We began with a minibinder of 71 residues, which laid two helices across a largely helical patch of its target, a YhcG N-terminal domain-containing protein from Flavobacterium.

The target sequence: MAENINNTAFIEADLISELSRLAEQTKQQANSSSVLLFWEIGFKINETILDKKLSENARQIVTALSLELTDKFGSNFEEKNLRTMMRFADEFADKEIVARLSRQLRWSHFLAILPINNTEAKLFYANQIKDLLMSVNDLGEQIAAKTFKRTETGKY

The starting design: SEEEFERDMQELEDEFPDGFEEIEDFLEEVKRNNPDISDDELDDLYEDLIAPLFRKMKAKEKRIKEKYRNQ

In silico complex, binder last:
């Protein structure tokens, strides 16, 4: 009698845990689709400019792309955002790493870590977002507190 | 309402790109004027510059959450 009651409660708790994880995965997959799409847009623009040797015309090309894409798809493609997508693809060149990170990070998380030059620090903060489910504000506080450096130094 | 809360949170998130752009412009100027500056020094500078931005945004986030707690 008591063992059956404990088994039912244990099964229910396990089920709730599994459903909560699946719901979080589904949410993060939707976010990762947007982030990876932005990466691919930036990558394609950068690749085209390089392959066609259009570096002298890069500014004009980006402006023209922005006008067309904004007209068709909205403000996400304003020139500032396109340039950010291009920089994102330049700074994070490995698509497999981006695909893995983008499953769990939103675009604004990437905006906060993009200016960091230390690759280990970028990965540290990306993992912190995943492990602690941080908002962008929580991430910003961690960066401002220099958390990576304090963790690496072992300050005692 | 939940729709208003989500709108206010989205407006807050939309402020981040402008703040980052200003910081990145400044960092590029520092790099241009100090070509021997190290990546560690640039990262230290970024970490210092971002602190007031996120302090301000955290305060706004708290205010938004309190605004809708009573609804």
């Amino acid at each position: 009698m008591a063992e059956n009651i404990n088994n039912t409660a244990f099964i229910e708790a396990d089920l709730i845990s599994e459903l909560s994880r699946l719901a979080e995965q589904t949410k993060q997959q939707a976010n990762s689709s947007s982030v990876l799409l932005f990466w691919e847009i930036g990558f394609k623009i950068n690749e085209t400019i390089l392959d066609k040797k259009l570096s002298e015309n890069a500014r004009q090309i980006v402006t023209a792309l922005s006008l067309e894409l904004t007209d068709k798809f909205g403000s996400n493609f304003e020139e500032k955002n396109l340039r950010t997508m291009m920089r994102f693809a330049d700074e994070f060149a490995d698509k497999e790493i981006v695909a893995r990170l983008s499953r769990q990070l939103r675009w604004s998380h990437f905006l906060a870590i993009l200016p960091i030059n230390n690759t280990e620090a970028k990965l540290f903060y990306a993992n912190q977002i995943k492990d602690l489910l941080m908002s962008v504000n929580d991430l910003g506080e961690q960066i401002a507190a220099k958390t990576f450096k304090r963790t690496e130094t072992g300050k005692y | 309402s939940e729709e208003e809360f989500e709108r206010d949170m989205q407006e807050l998130e939309d402020e981040f790109p402008d703040g980052f752009e200003e910081i990145e412009d400044f960092l590029e100027e520092v790099k241009r004027n100090n070509p021997d500056i190290s990546d560690d020094e640039l990262d230290d500078l970024y970490e210092d510059l971002i602190a007031p931005l996120f302090r301000k945004m955290k305060a706004k986030e708290k205010r938004i959450k309190e605004k809708y707690r009573n609804q």

Every structure and every effect on binding here was inferred by computation, not observed in an experiment.

On the binder's first helix, P17 and F20 rested against the target's L111, flanked by salt bridges from E13 and E24 to target R106 and R87, respectively. On its second helix, Y46 lay against target P115 and I116, while D44, E47 and D48 faced the target's lysines K146 and K149. Farther along, binder F54, K58 and E61 gathered around target N137.

## Trial 1: Positions 13, 24 and 40

The first trial changed the binder's E to Q at position 13, E to K at position 24 and D to N at position 40. The result was predicted to bind much more weakly. No reliable pose emerged, so we had only the old contacts to go on. Binder D40 had hardly reached the target, making the loss of the acids facing target R106 and R87 the likelier cause.

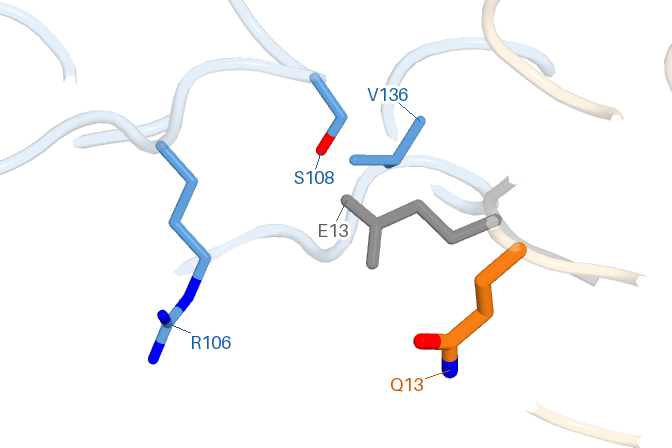
E to Q at position 13, with the old side chain gray, the new one orange, and target R106, S108 and V136 blue. Each close-up shows one of several predicted models, with close polar atoms joined by dashes; the text goes by what most predictions agree on, which may be fewer bonds.

## Trial 2: Positions 44, 47 and 58

Next came D to E at position 44, E to K at position 47 and K to E at position 58, giving a far poorer predicted binder. Again, it could not be placed with confidence. Binder E47 had paired with target K149, and binder K58 with target D138, so reversing these charges plausibly turned attraction into repulsion.

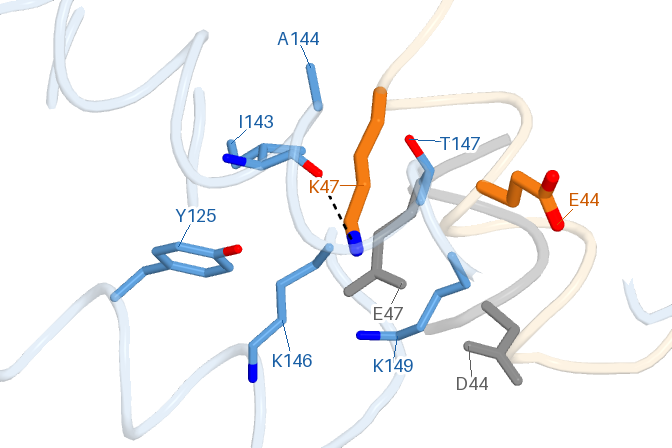
E to K at position 47 and D to E at position 44, near target K146 and K149.

## Trial 3: Positions 21, 24 and 47

Combining E to L at position 21, E to K at position 24 and E to I at position 47 was far inferior by the score. Binder L21 touched target T84, and I47 kept nonpolar contacts but gave up the salt bridge to target K149. Binder K24 paired with target E91, yet sat close to the positive R87, which may have been the heavier cost.

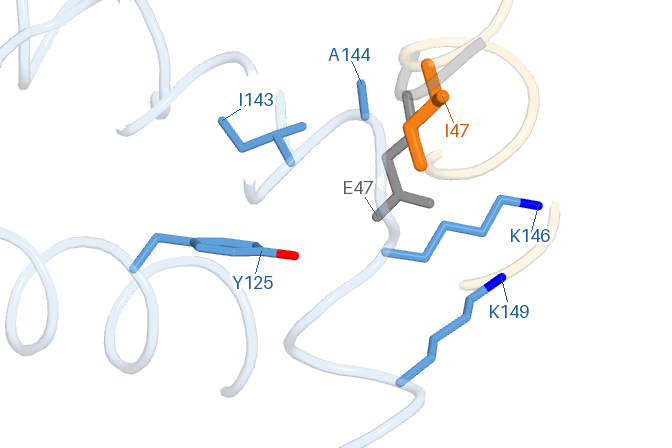
E to I at position 47, beside target I143, A144, K146 and K149.

## Trial 4: Positions 24, 42 and 48

Together, E to W at position 24, L to S at position 42 and D to W at position 48 were predicted to be harmless, though no improvement. Binder W24 spread over target R87, E91, L114 and P115, and S42 hydrogen-bonded to target N117, while W48 found no lasting partner. The gains perhaps offset the lost salt bridges to target R87 and K146. The starting design stayed.

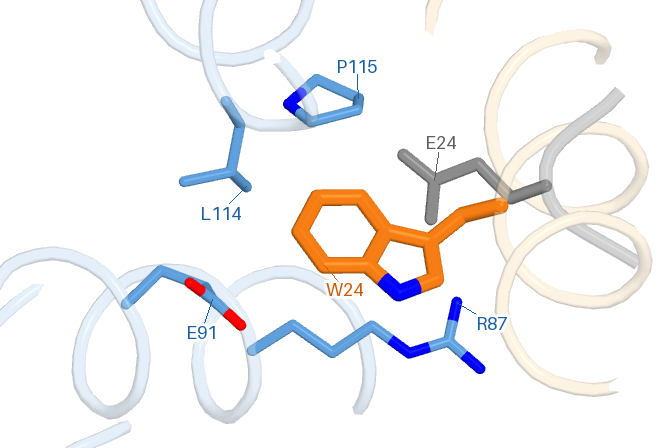
E to W at position 24, among target R87, E91, L114 and P115.

## Trial 5: Positions 18, 43 and 44

With D to E at position 18, D to N at position 43 and D to A at position 44, the design was predicted to bind far more weakly. Binder position 18 stayed out of contact, and N43 still hydrogen-bonded to target N117, though no longer to N118. Alanine could not keep D44's salt bridges to target K146 and K149, making it the leading suspect.

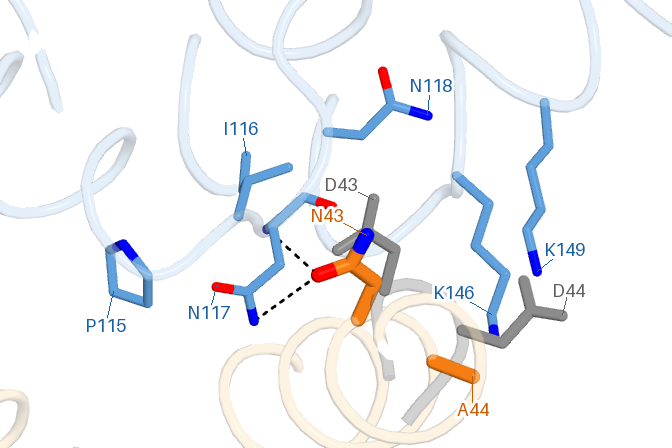
D to N at position 43 and D to A at position 44, near target N117, K146 and K149.

## Trial 6: Positions 17 and 58

Changing P to H at position 17 and K to V at position 58 was predicted to be harmful. Binder H17 still met target L111, but the short V58 lost the lysine's salt bridge to target D138 and its contact with E141. The whole pose also shifted, which made the blame hard to assign.

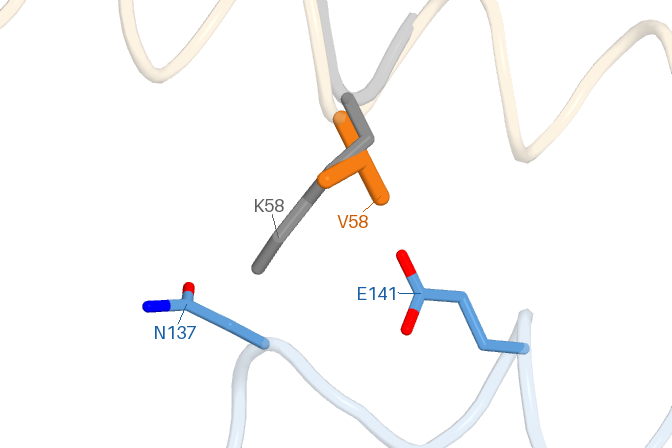
K to V at position 58, near target N137 and E141, with the old binder laid onto the new pose.

## Trial 7: Positions 24 and 39

The mutations E to I at position 24 and D to K at position 39 produced a better predicted binder. Binder I24 gave up the salt bridge to target R87 but stayed against P115, and K39 touched target N117 as the aspartate had. Nearby, binder F16 gained target L111 and A112, while F20 traded A112 for P115. This patch seemed to suit nonpolar side chains, though neither mutation was tested alone. Both were carried forward.

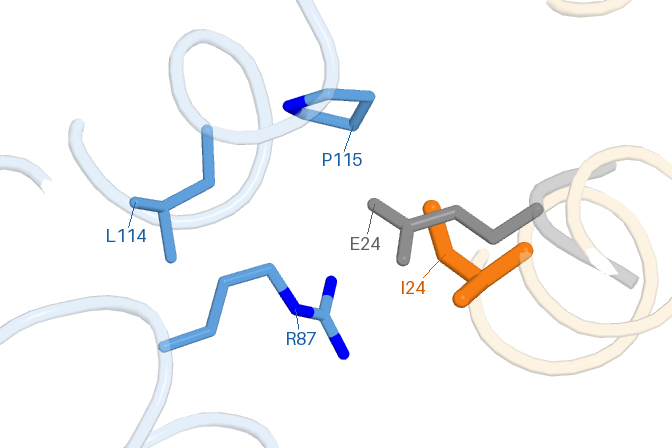
E to I at position 24, beside target R87, L114 and P115.

## Trial 8: Positions 21, 43 and 57

A variant with E to L at position 21, D to N at position 43 and M to H at position 57 was inferior by the score to the best design so far. Binder L21 reached more of the target, including T84 and L111, and H57 hydrogen-bonded to target N137. Meanwhile, binder N43 let go of target I116 and N118. These mixed changes offered no clear explanation.

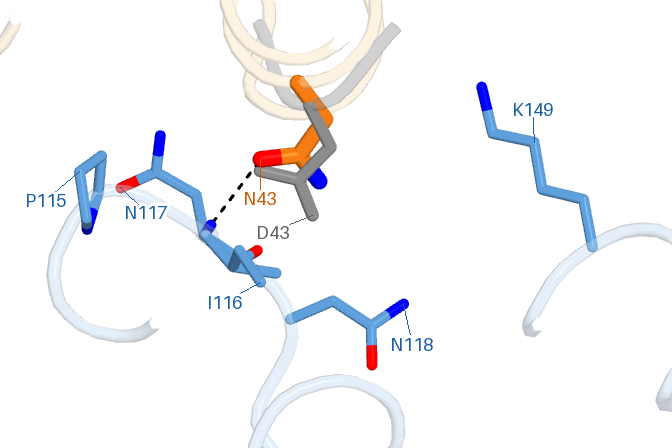
D to N at position 43, near target I116, N117 and N118.

## Trial 9: Positions 12, 39 and 61

After L to I at position 12, K to Q at position 39 and E to D at position 61, the design was predicted to bind more weakly. Binder I12 lost an already faint contact, and Q39 remained against target N117. Binder D61 no longer hydrogen-bonded to target N137, probably because aspartate is a carbon shorter than glutamate.

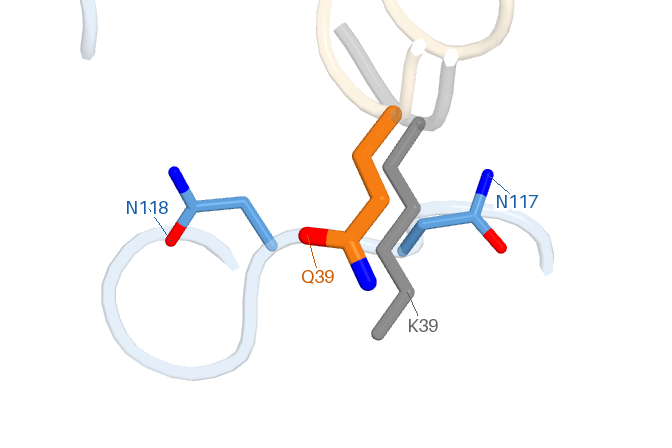
K to Q at position 39, beside target N117 and N118.

## Trial 10: Positions 27, 39 and 57

This trial brought L to I at position 27, K to E at position 39 and M to I at position 57, and yielded a poorer predicted binder. Binder E39 still touched target N117, while I27 lost a marginal contact with target P115. The branched I57 only grazed target N137, where the longer methionine had rested, so reach may have mattered again.

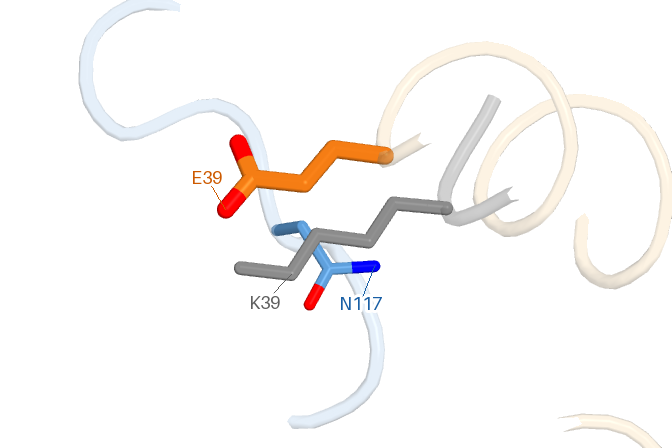
K to E at position 39, beside target N117.

## Trial 11: Positions 17, 20 and 57

With P to D at position 17, F to M at position 20 and M to H at position 57, the design was predicted to bind more tightly. Binder D17 kept the contact with target L111 and added a hydrogen bond to S108, which proline's side chain cannot make. The flexible M20 settled on target L111 and A112, H57 stayed against target N137, and binder E21 gained a hydrogen bond to target T84. The new polar contacts offered a plausible reason, and all three mutations were kept.

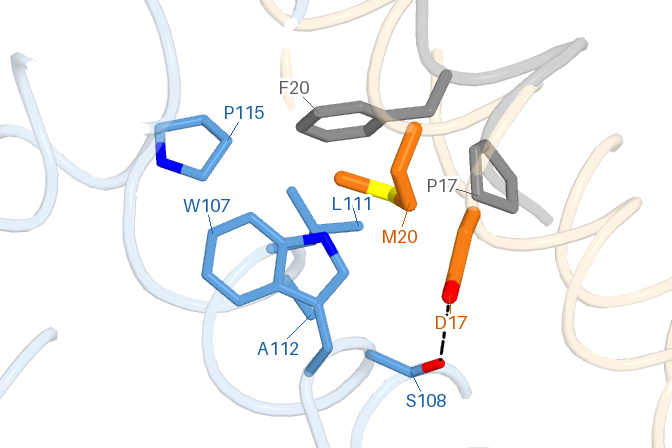
F to M at position 20 and P to D at position 17, near target S108, L111 and A112.

## Trial 12: Positions 13, 17 and 51

Then came E to W at position 13, D to V at position 17 and A to V at position 51, a set predicted to be very harmful. Binder W13, V17 and V51 found nonpolar partners in target V136, L111 and A144, respectively. But the salt bridge to target R106 and the hydrogen bonds to S108 vanished, and packing apparently could not replace them.

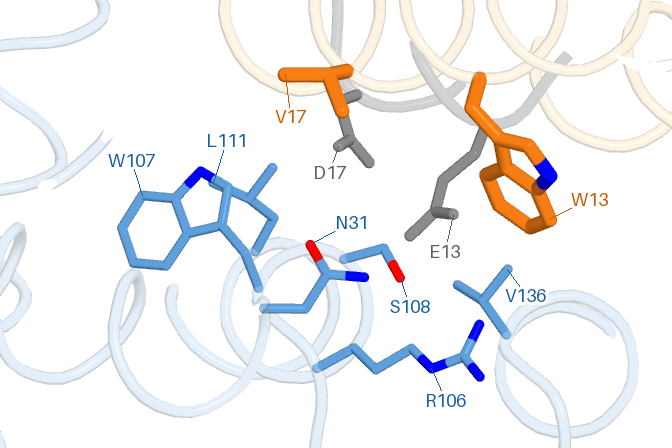
D to V at position 17 and E to W at position 13, near target R106, S108, L111 and V136.

## Trial 13: Positions 21 and 22

Changing E to L at position 21 and E to D at position 22 left the design about level by the score. Binder L21 exchanged a hydrogen bond to target T84 for contact with L111. Binder D22 formed a salt bridge with target K80, while E28 lost its pairing with target R83. The trades seemed to cancel, and neither mutation was adopted.

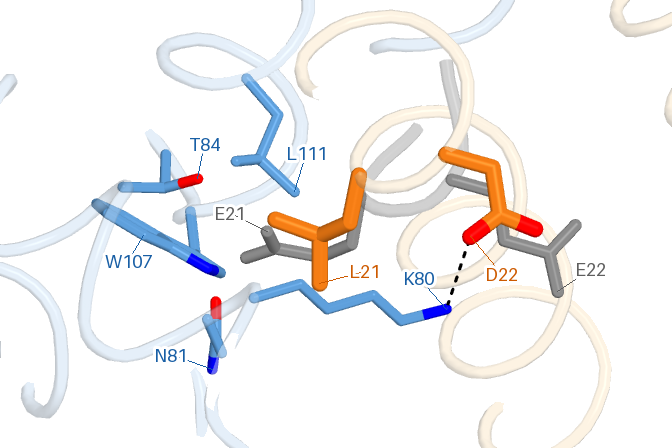
E to L at position 21 and E to D at position 22, near target K80, T84 and L111.

## Trial 14: Positions 21, 22 and 43

Here E to L at position 21 and E to D at position 22 returned, joined by D to N at position 43. The set was predicted to be harmless, but was not kept. Binder N43 held its hydrogen bonds to target N117 while losing I116 and N118. Comparison with the previous trial isolated this mutation, and suggested that position 43 did not need its charge.

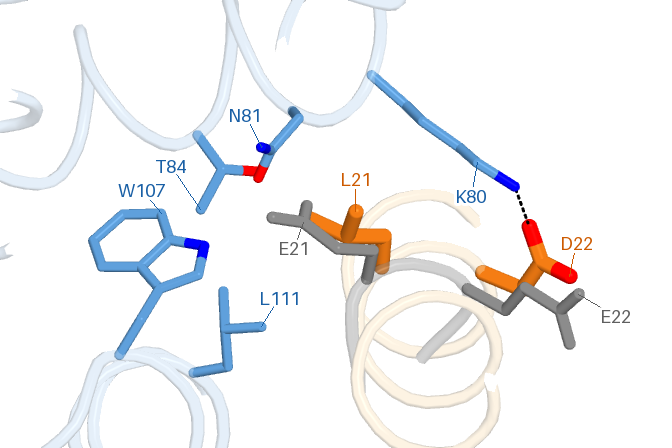
E to L at position 21 and E to D at position 22, beside target K80, N81 and T84.

## Trial 15: Positions 28, 42 and 47

The combination of E to D at position 28, L to V at position 42 and E to K at position 47 was a poorer predicted binder. The binder's shorter D28 kept target R87 but lost R83, and V42 only brushed target N117. Binder K47 replaced a salt bridge to target K149 with a positive charge beside K146, a likely source of repulsion.

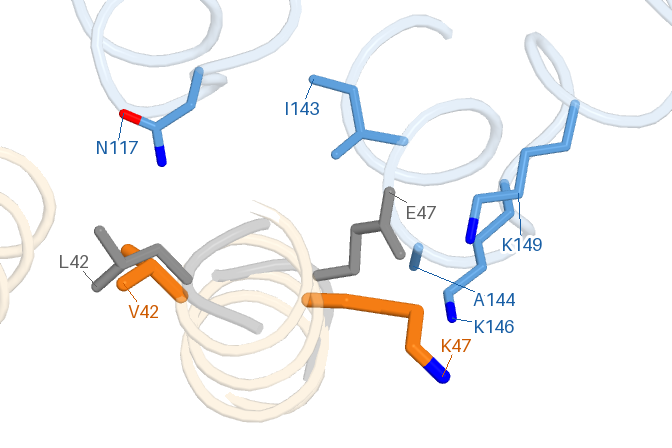
E to K at position 47 and L to V at position 42, near target N117, K146 and K149.

## Trial 16: Positions 18, 43 and 47

A design with D to A at position 18, D to N at position 43 and E to I at position 47 was superior by the score. Binder position 18 had no stable contact before or after, and N43 remained hydrogen-bonded to target N117. Binder I47 lay against target A144 and K146, giving up I143 and the salt bridge to K149. Isoleucine may have suited the alanine and the lysine's hydrocarbon stem, but neighbouring salt bridges were lost too, so the contacts did not fully explain the gain. This became the best design so far.

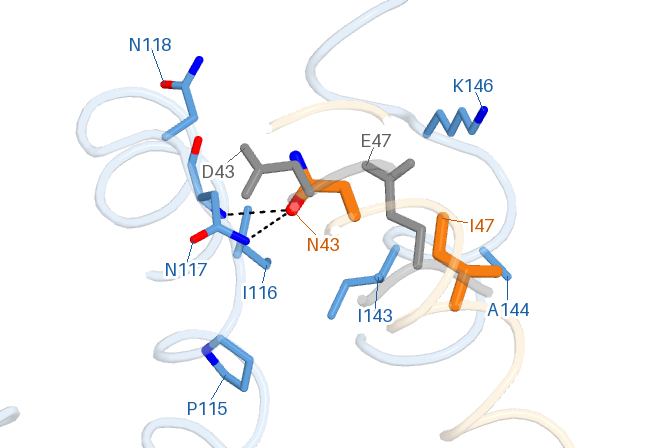
D to N at position 43 and E to I at position 47, near target N117, A144 and K146.

## Trial 17: Positions 13, 24 and 25

Introducing E to D at position 13, I to D at position 24 and D to G at position 25 was predicted to be severely harmful. There was no trustworthy pose to inspect. Binder D13 may have fallen short of target R106, and D24 put a charge where isoleucine had covered target L111 and P115. Glycine removed the acid paired with target R83 and could also have loosened the helix.

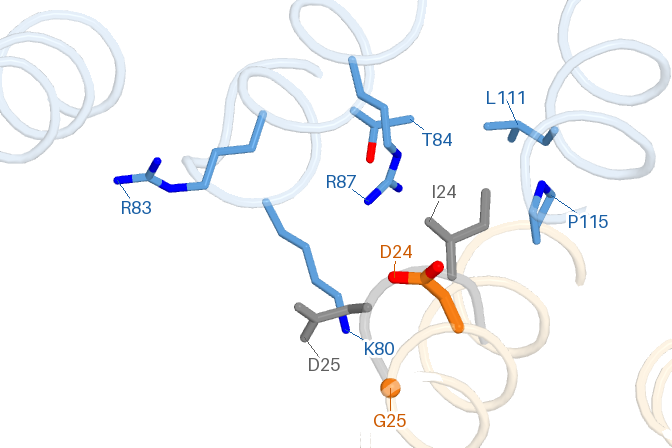
I to D at position 24 and D to G at position 25, with target R83, L111 and P115.

## Trial 18: Positions 17 and 46

After D to L at position 17 and Y to F at position 46, the design was predicted to bind much more weakly. Binder L17 rested on target W107, S108 and L111 but could not hydrogen-bond to S108. Binder F46 stayed against target P115 and I116 but lacked the hydroxyl that had bonded to the backbone of A112. Since the packing survived, the missing hydrogen bonds were the likely cause, though their shares could not be separated.

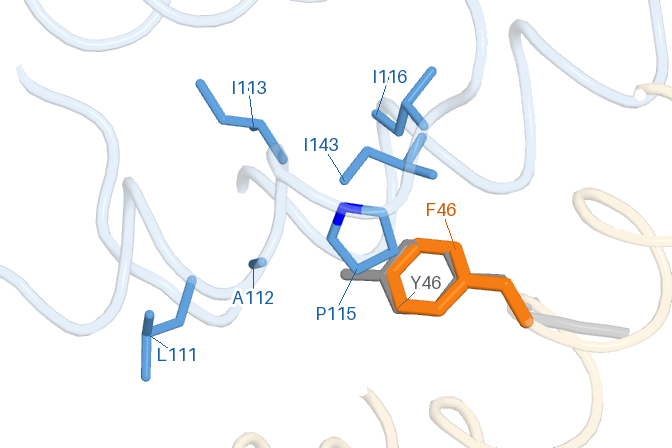
Y to F at position 46, beside target A112, P115 and I116.

## What the predictions favored

The best design overall came from trial 16 and was a far better predicted binder than the start. It carried I24 and K39 from trial 7, D17, M20 and H57 from trial 11, and A18, N43 and I47 from trial 16.

The final design: SEEEFERDMQELEDEFDAGMEEIIDFLEEVKRNNPDISKDELNDLYIDLIAPLFRKHKAKEKRIKEKYRNQ

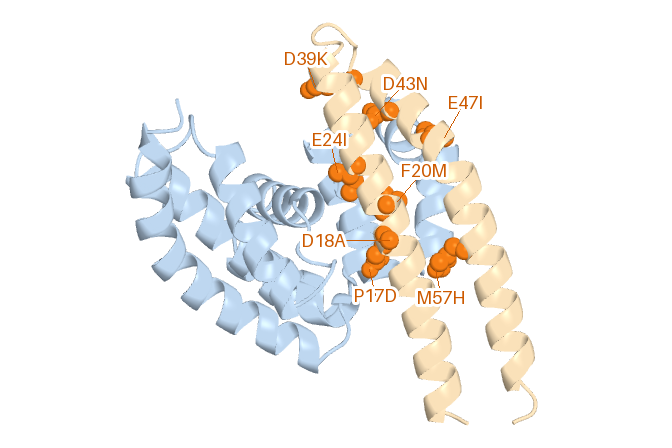
The whole final complex, with the target pale blue, the binder pale orange, and side chains that differ from the start as orange spheres.

So what did this target want? Mutations came in groups, so most lessons about single positions remained inferences. The predictions favored a nonpolar centre, with binder M20 and I24 over the target's L111 and P115 patch, I47 against target A144 and K146, and the unmutated F54 on target V136 and G140.

Around that centre, they favored well-placed hydrogen bonds: binder E13 and D17 to target S108, Y46 to the backbone of target A112, N or D at position 43 to target N117, and H57 and E61 to target N137. They also favored matching charges, with the binder's acids at positions 13, 25, 28 and 44 facing target R106, R83, R87 and K146, and its long K58 reaching target E141.

The predictions went against designs that put lysine at binder position 24 or 47 beside the target's positive residues, shortened side chains that needed their reach, or replaced the polar groups at positions 13, 17, 44 and 46 with nonpolar ones.